Side-chain swaps in a minibinder against a HEPN domain-containing protein

The target is a HEPN domain-containing protein from unclassified Methanosarcinaceae: MGKNIKGQDLQSDFKPIHFLYISKYLFKVAQNDCPIPDSAYRSAISRAYYAAFLEARSYAANRMDFSSSKTGKDHTILANFYKKSKEHSVQDIGDYLFKLKKWRLISDYDIPAEYSVPIKEQAKDAILHSIQIFSKLRSMN

The starting minibinder is: MFTFKEEFSESFRELAKDLIWIYSVDGDKSSVIRFAPEFTEEEREDFLKALEAYDKGELKDIKKD

All structures and binding outcomes here are computational estimates, and none has been measured.

In the first round, swapping Phe35 to Tyr in the binder produces tighter predicted binding than the starting design. This loop residue already rests against target Leu128 and makes a backbone hydrogen bond to target Gln132. Tyrosine keeps both, adds packing against target His129, and hydrogen bonds to that histidine and to target Asp125. The hydroxyl probably helps by reaching polar groups beside the leucine, even though binder Glu14 loses its salt bridge to target Arg138. This variant becomes the working design.

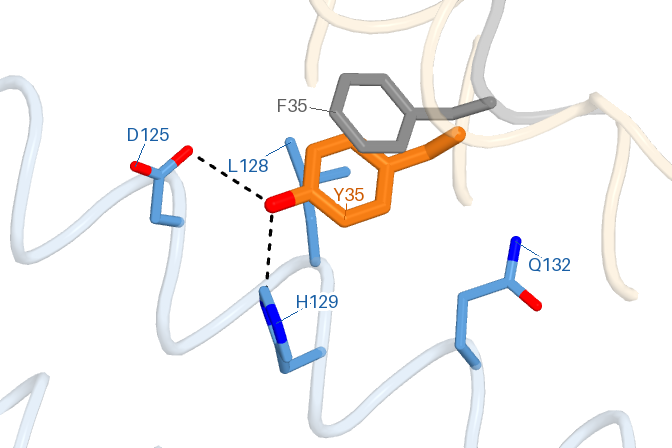
Phe35 to Tyr beside target Asp125, Leu128, His129 and Gln132, with the old side chain gray, the new one orange and target residues blue. These views use one predicted model apiece and draw its polar contacts as dashes; the discussion ignores those that don't recur across predictions.

Carrying Ser11 to Ala, Glu14 to Arg, Tyr35 to Phe and Lys64 to Ile, the binder of round two forms a much weaker predicted interaction than the working design, and cannot be placed reliably. It lacks the hydroxyls that bonded to target Ser139, Asp125 and His129, and it would bring a positive charge near target Arg138. Any of these could contribute, and none of the swaps is kept.

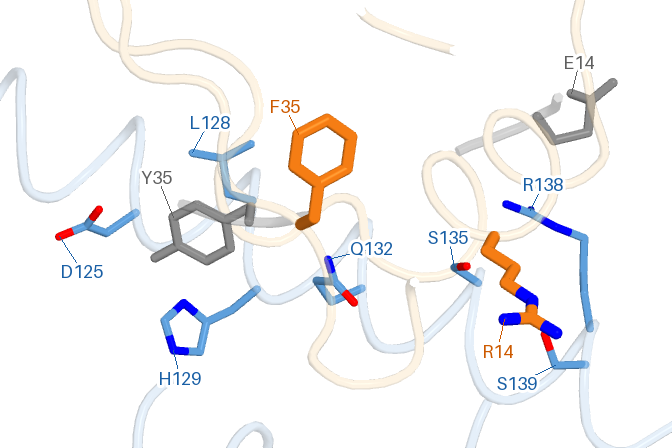
Tyr35 to Phe and Glu14 to Arg, overlaid on the earlier pose, with target Asp125, His129 and Arg138.

In round three, Ile22 to Phe with Asp65 to Glu appears to impair modelled binding. On the first helix, binder Ile22 lies against target Lys124, Leu128 and Ile131; the ring gives up Ile131 and reaches target Phe27 and Ile127. Binder position 65 makes no lasting contact either way. Elsewhere, binder Trp21 leaves target Lys28 and binder Tyr35 loses its bond to target Asp125, so the larger residue may unsettle its surroundings. The pair is dropped.

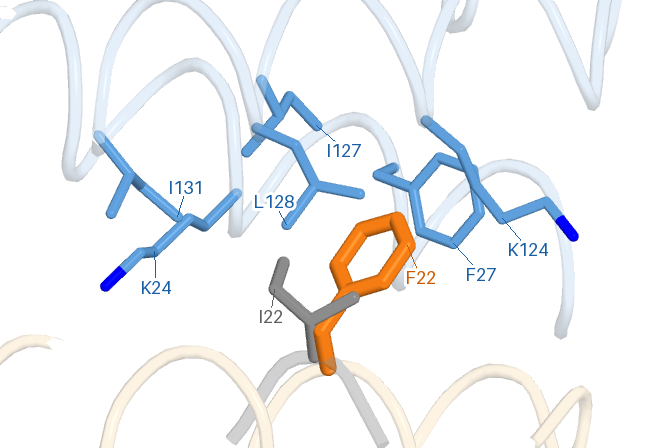
Ile22 to Phe among target Phe27, Lys124, Ile127, Leu128 and Ile131.

Once Val25 to Ala, Glu43 to Gln and Lys64 to Pro are in the sequence, in round four, predicted affinity is much lower. Of these binder residues only Val25 has a steady contact beforehand, against target Phe27 and Lys28. Trimming it could leave a gap, but no dependable structure emerges to confirm this or separate the swaps. The working design stands.

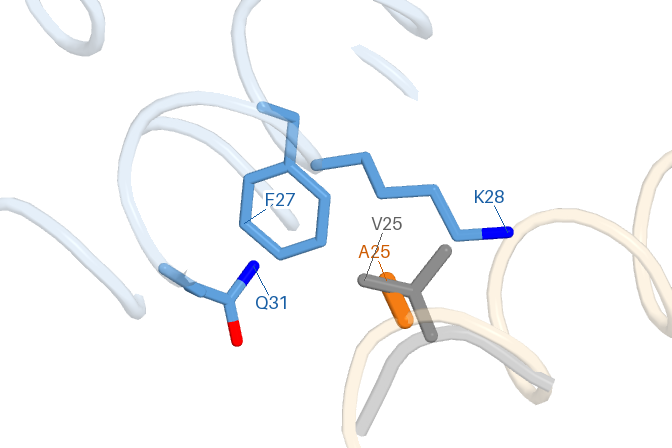
Val25 to Ala near target Phe27, Lys28 and Gln31.

Round five combines Ser11 to Ala, Ile22 to Phe and Val25 to Ala, and produces tighter predicted binding than the working design. Binder Ala11 gives up the hydrogen bond to target Ser139 and only grazes it. Binder Phe22 again covers target Phe27, Lys124, Ile127 and Leu128, while binder Ala25 sits against target Lys24 and Lys28 and makes a backbone hydrogen bond to target Gln31. Binder Trp21 now meets target Leu20 and Tyr21, and binder Asp18 switches its salt bridge from target Lys24 to Arg138.

Each of these swaps has already appeared in a losing combination. A plausible reading is that the large ring and the small alanine, about a helical turn apart, complement each other, with the ring taking over the valine's contact with target Phe27. All three are carried forward.

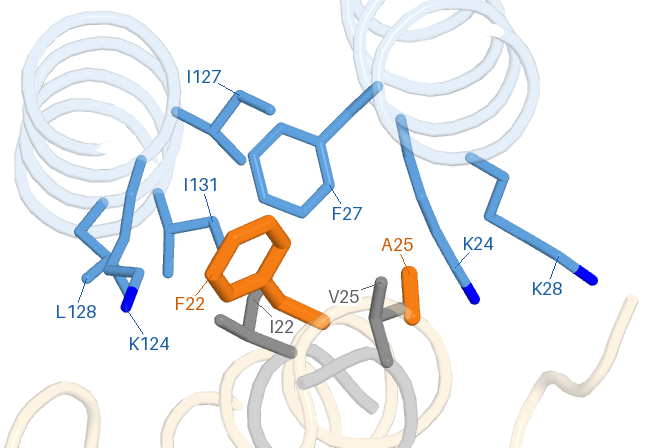
Ile22 to Phe and Val25 to Ala with target Lys24, Phe27, Lys28, Ile127 and Leu128.

With Glu43 to Gln and Asp65 to Thr, the binder of round six forms a stronger computed interaction than the working design. Binder position 43, on the second helix, has no lasting contact before or after, whereas the terminal threonine finds target Tyr21. Its methyl group may suit an aromatic surface better than a carboxylate does, though neither swap is tested alone. Both are kept.

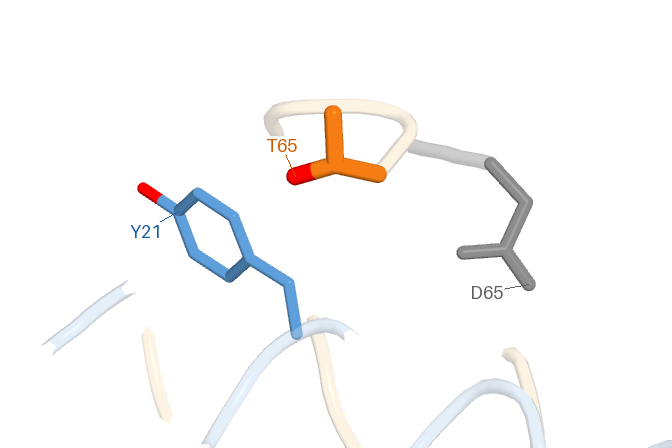
Asp65 to Thr beside target Tyr21, with the old binder overlaid on the new pose.

In round seven, the set of Leu19 to Lys, Phe22 to Glu and Asp28 to Gln appears to impair predicted binding severely, leaving no trustworthy pose. Binder Leu19 skims target Leu128 and Ile131, and binder Phe22 occupies the adjoining nonpolar patch, so charges at these sites would probably be costly to bury. Neutralizing binder Asp28 also removes a salt bridge to target Lys124. The set is discarded.

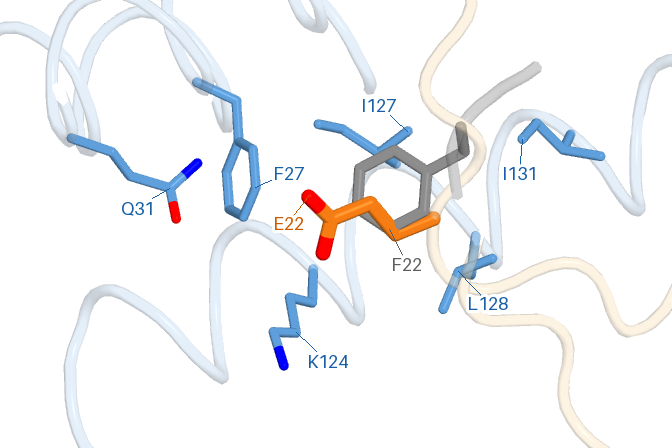
Phe22 to Glu, overlaid on the earlier pose, with target Phe27, Lys124, Ile127 and Leu128.

Once round eight brings in Asp28 to Ser and Tyr35 to Arg, expected affinity is far lower, and the binder's placement is uncertain. Serine cannot keep the salt bridge to target Lys124, and arginine replaces the ring lying on target Leu128 and His129 with a flexible, charged chain. Either could loosen the binder's loop, and neither is retained.

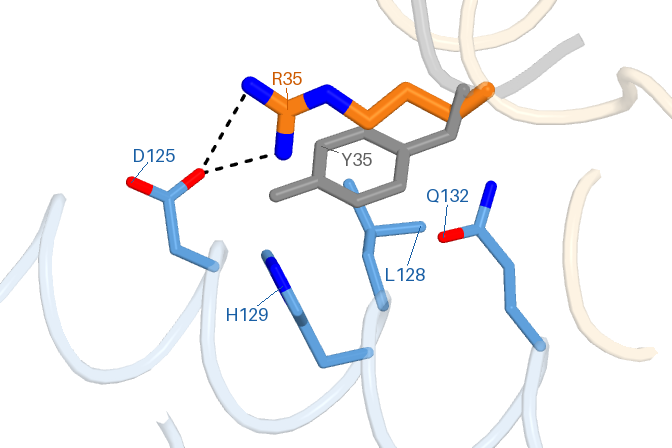
Tyr35 to Arg near target Asp125, Leu128, His129 and Gln132.

Round nine makes Leu15 to Met, Asp28 to Glu and Lys63 to Ala, which produce much looser predicted binding than the working design. Beforehand, binder Leu15 touches target Gln132 and Ser135, binder Asp28 pairs with target Lys124, and binder Lys63 leans on target Tyr21. Two of the swaps are chemically mild, but all three alter a contacting residue. Without a reliable pose the cause stays open, and the variant is set aside.

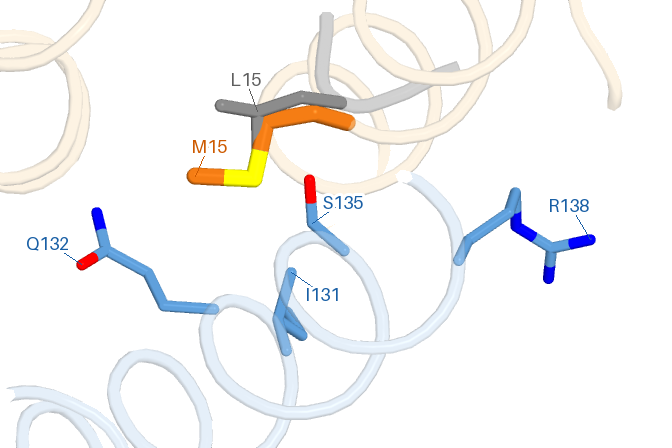
Leu15 to Met with target Ile131, Gln132, Ser135 and Arg138.

Carrying Phe22 to Met, Ser31 to Ala and Tyr35 to Phe, the binder of round ten forms a far weaker modelled interaction than the working design. Methionine reaches the same target residues as the ring, but may fill the space less well. The other swaps remove hydroxyls, and with them hydrogen bonds to target Lys124, Asp125 and His129. Binder Trp21 also slips off target Leu20 and Tyr21. The blame cannot be divided, and nothing is carried forward.

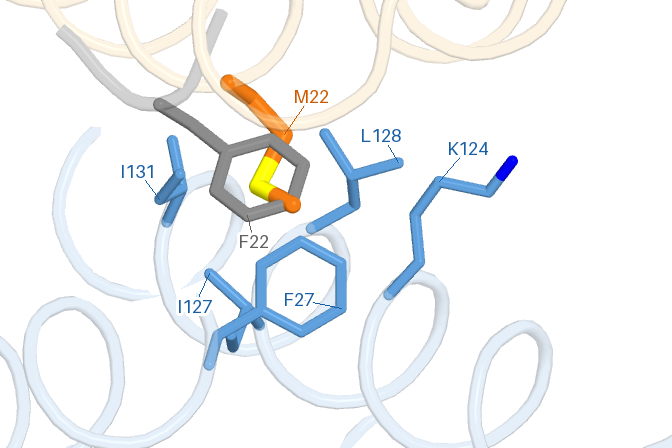
Phe22 to Met among target Phe27, Lys124, Ile127 and Leu128.

In round eleven, the combination of Asp46 to Glu, Glu52 to Asp, Lys64 to Pro and Thr65 to Glu appears to improve predicted binding. Only binder position 65 engages the target steadily, exchanging its contact with target Tyr21 for a salt bridge to target Lys28. In the central loop, binder Arg34 gains a salt bridge to target Glu121 and a hydrogen bond to its backbone. The new charge pairs may outweigh two apparent costs: binder Asp28 now lies near that same glutamate, and binder Tyr35 loses its bonds to target Asp125 and His129. All four swaps enter the working design.

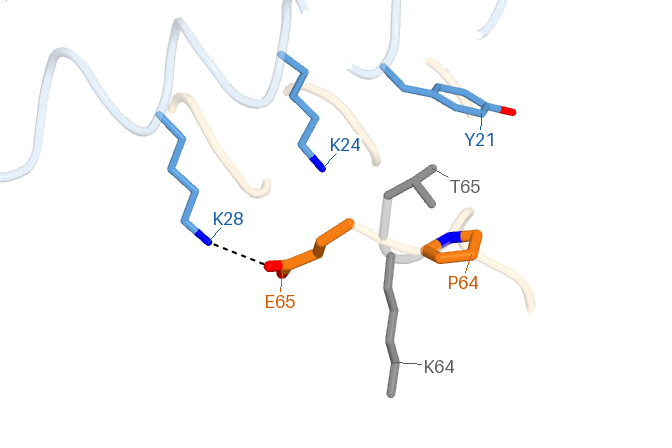
Thr65 to Glu and Lys64 to Pro near target Tyr21, Lys24 and Lys28.

Once Glu14 to Gln, Trp21 to Tyr and Phe22 to Val are in place, in round twelve, computed affinity is much lower. Binder Trp21 spans target Leu20, Tyr21, Lys24 and Ile131, whereas its replacement meets only target Lys24 and Lys28. The valine no longer reaches target Phe27 or Ile127. Shrinking both neighbours probably strips away nonpolar contact that binder Gln14, now resting on target Arg138, cannot make up. The swaps are rejected.

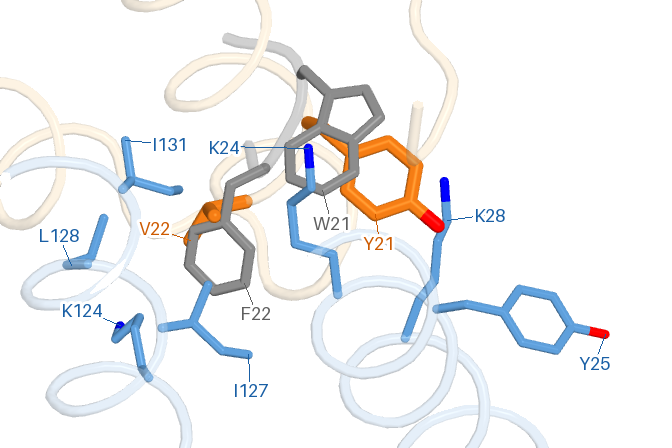
Phe22 to Val and Trp21 to Tyr with target Lys24, Lys28, Lys124, Ile127 and Leu128.

Round thirteen introduces Ala25 to Ile, Asp26 to Met, Tyr35 to Met and Glu38 to Asp, producing far looser predicted binding than the working design. Binder Met26 still lies on target Phe27 and Lys124 but cannot form the salt bridge to the lysine, and the shorter binder Asp38 loses the hydrogen bond to target Tyr96. Binder Met35 keeps target Leu128 in reach. Binder Ile25 adds contact with target Lys28, yet its bulk may help push binder Trp21 off target Leu20 and Ile131. No single cause is isolated, and the working design is unchanged.

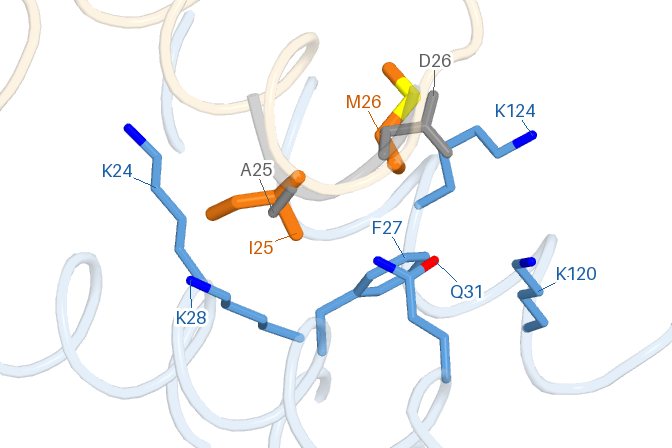
Ala25 to Ile and Asp26 to Met with target Lys24, Phe27, Lys28, Gln31 and Lys124.

Carrying Lys17 to Arg alone, the binder of round fourteen forms a weaker predicted interaction than the working design. Neither side chain holds a contact from this first-helix position, so the effect is presumably indirect. Binder Arg34 loses its bonds to target Glu121, although binder Glu14 and Tyr35 regain theirs to target Arg138 and Asp125, respectively. Lysine stays.

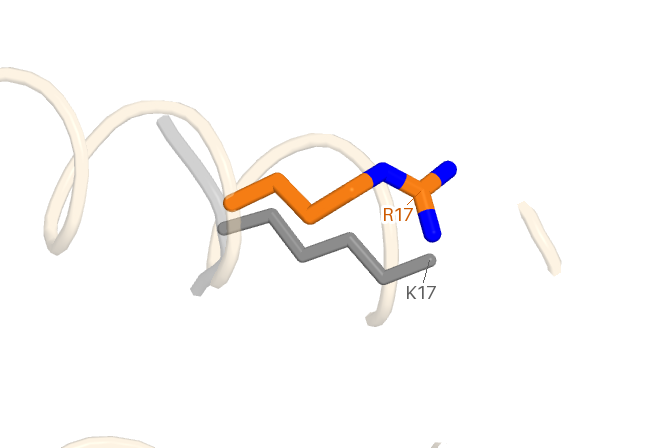
Lys17 to Arg, with no target residue near enough to draw.

In round fifteen, Arg44 to Lys appears to impair modelled binding. This second-helix position has no steady partner before or after, and local contacts do not explain the result. Again binder Arg34 lets go of target Glu121 while binder Tyr35 recovers its bond to target Asp125, hinting that the arginine's pairing matters more here. The swap is not kept.

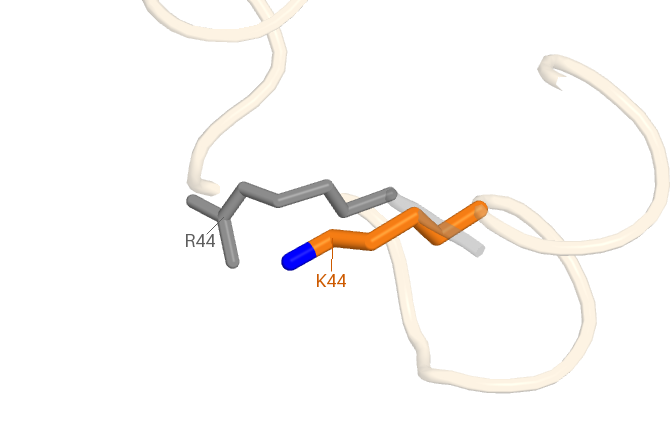
Arg44 to Lys, with no target residue within drawing distance.

Once round sixteen adds Leu19 to Gln, Phe22 to Lys, Glu38 to Ala and Glu65 to Gln, predicted affinity is far lower, and no credible pose is found. Polar and charged groups replace the binder's nonpolar side chains facing target Leu128, and the acids that pair with target Lys136 and Lys28 disappear. Packing and charge pairing probably suffer together, and the variant is dropped.

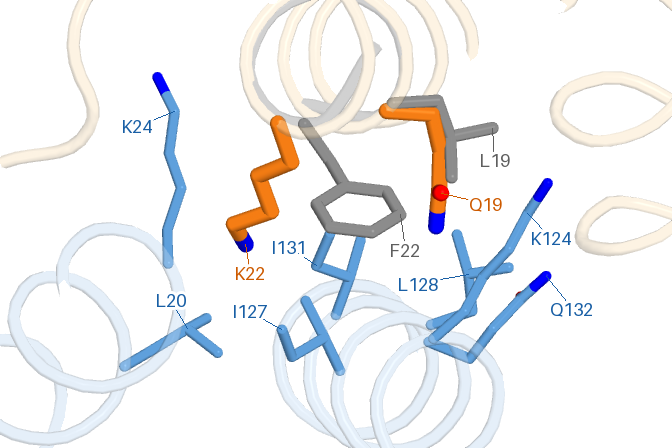
Phe22 to Lys and Leu19 to Gln, overlaid on the earlier pose, with target Lys124, Ile127, Leu128 and Ile131.

The best design is therefore that of round eleven, which has a confidently modelled interface and is predicted to bind far better than the start. It carries Ser11 to Ala, Ile22 to Phe, Val25 to Ala, Phe35 to Tyr, Glu43 to Gln, Asp46 to Glu, Glu52 to Asp, Lys64 to Pro and Asp65 to Glu: MFTFKEEFSEAFRELAKDLIWFYSADGDKSSVIRYAPEFTEEQREEFLKALDAYDKGELKDIKPE

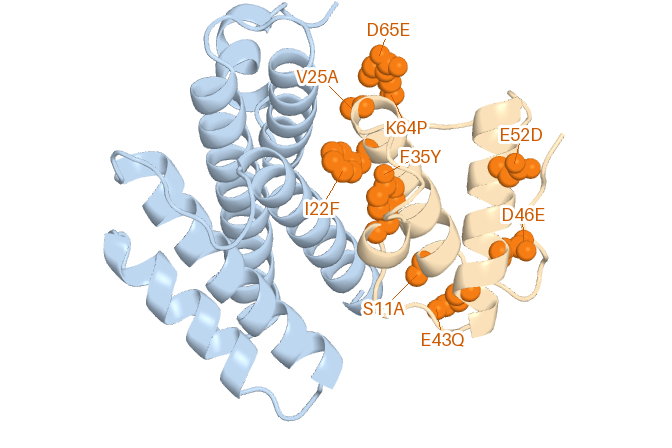
The whole final complex, with the target pale blue, the binder pale orange and side chains that differ from the start as orange spheres.

The predictions favor a binder that lays large aromatic side chains from its first helix onto the target's nonpolar surface: Trp21 against target Leu20, Tyr21 and Ile131, and Phe22 against target Phe27, Ile127 and Leu128, accompanied by a small residue at binder position 25. Tyrosine at binder position 35, over target Leu128, is the only gain isolated by a single swap, although its side-chain hydrogen bonds do not persist in the final model.

Around this core, the favored design matches the target's charges. Binder Asp18 pairs with target Arg138, binder Asp26 and Asp28 with target Lys124, binder Glu38 with target Lys136, binder Glu65 with target Lys28, and binder Arg34 with target Glu121 and Asp125. Mostly on the evidence of combined swaps, the predictions argue against making binder Phe22 smaller or charged, adding bulk beside it at position 25, replacing Tyr35 or removing the acidic partners of the target's lysines. They also favor leaving binder Lys17 and Arg44 alone, since even conservative swaps away from the contacts can carry a cost.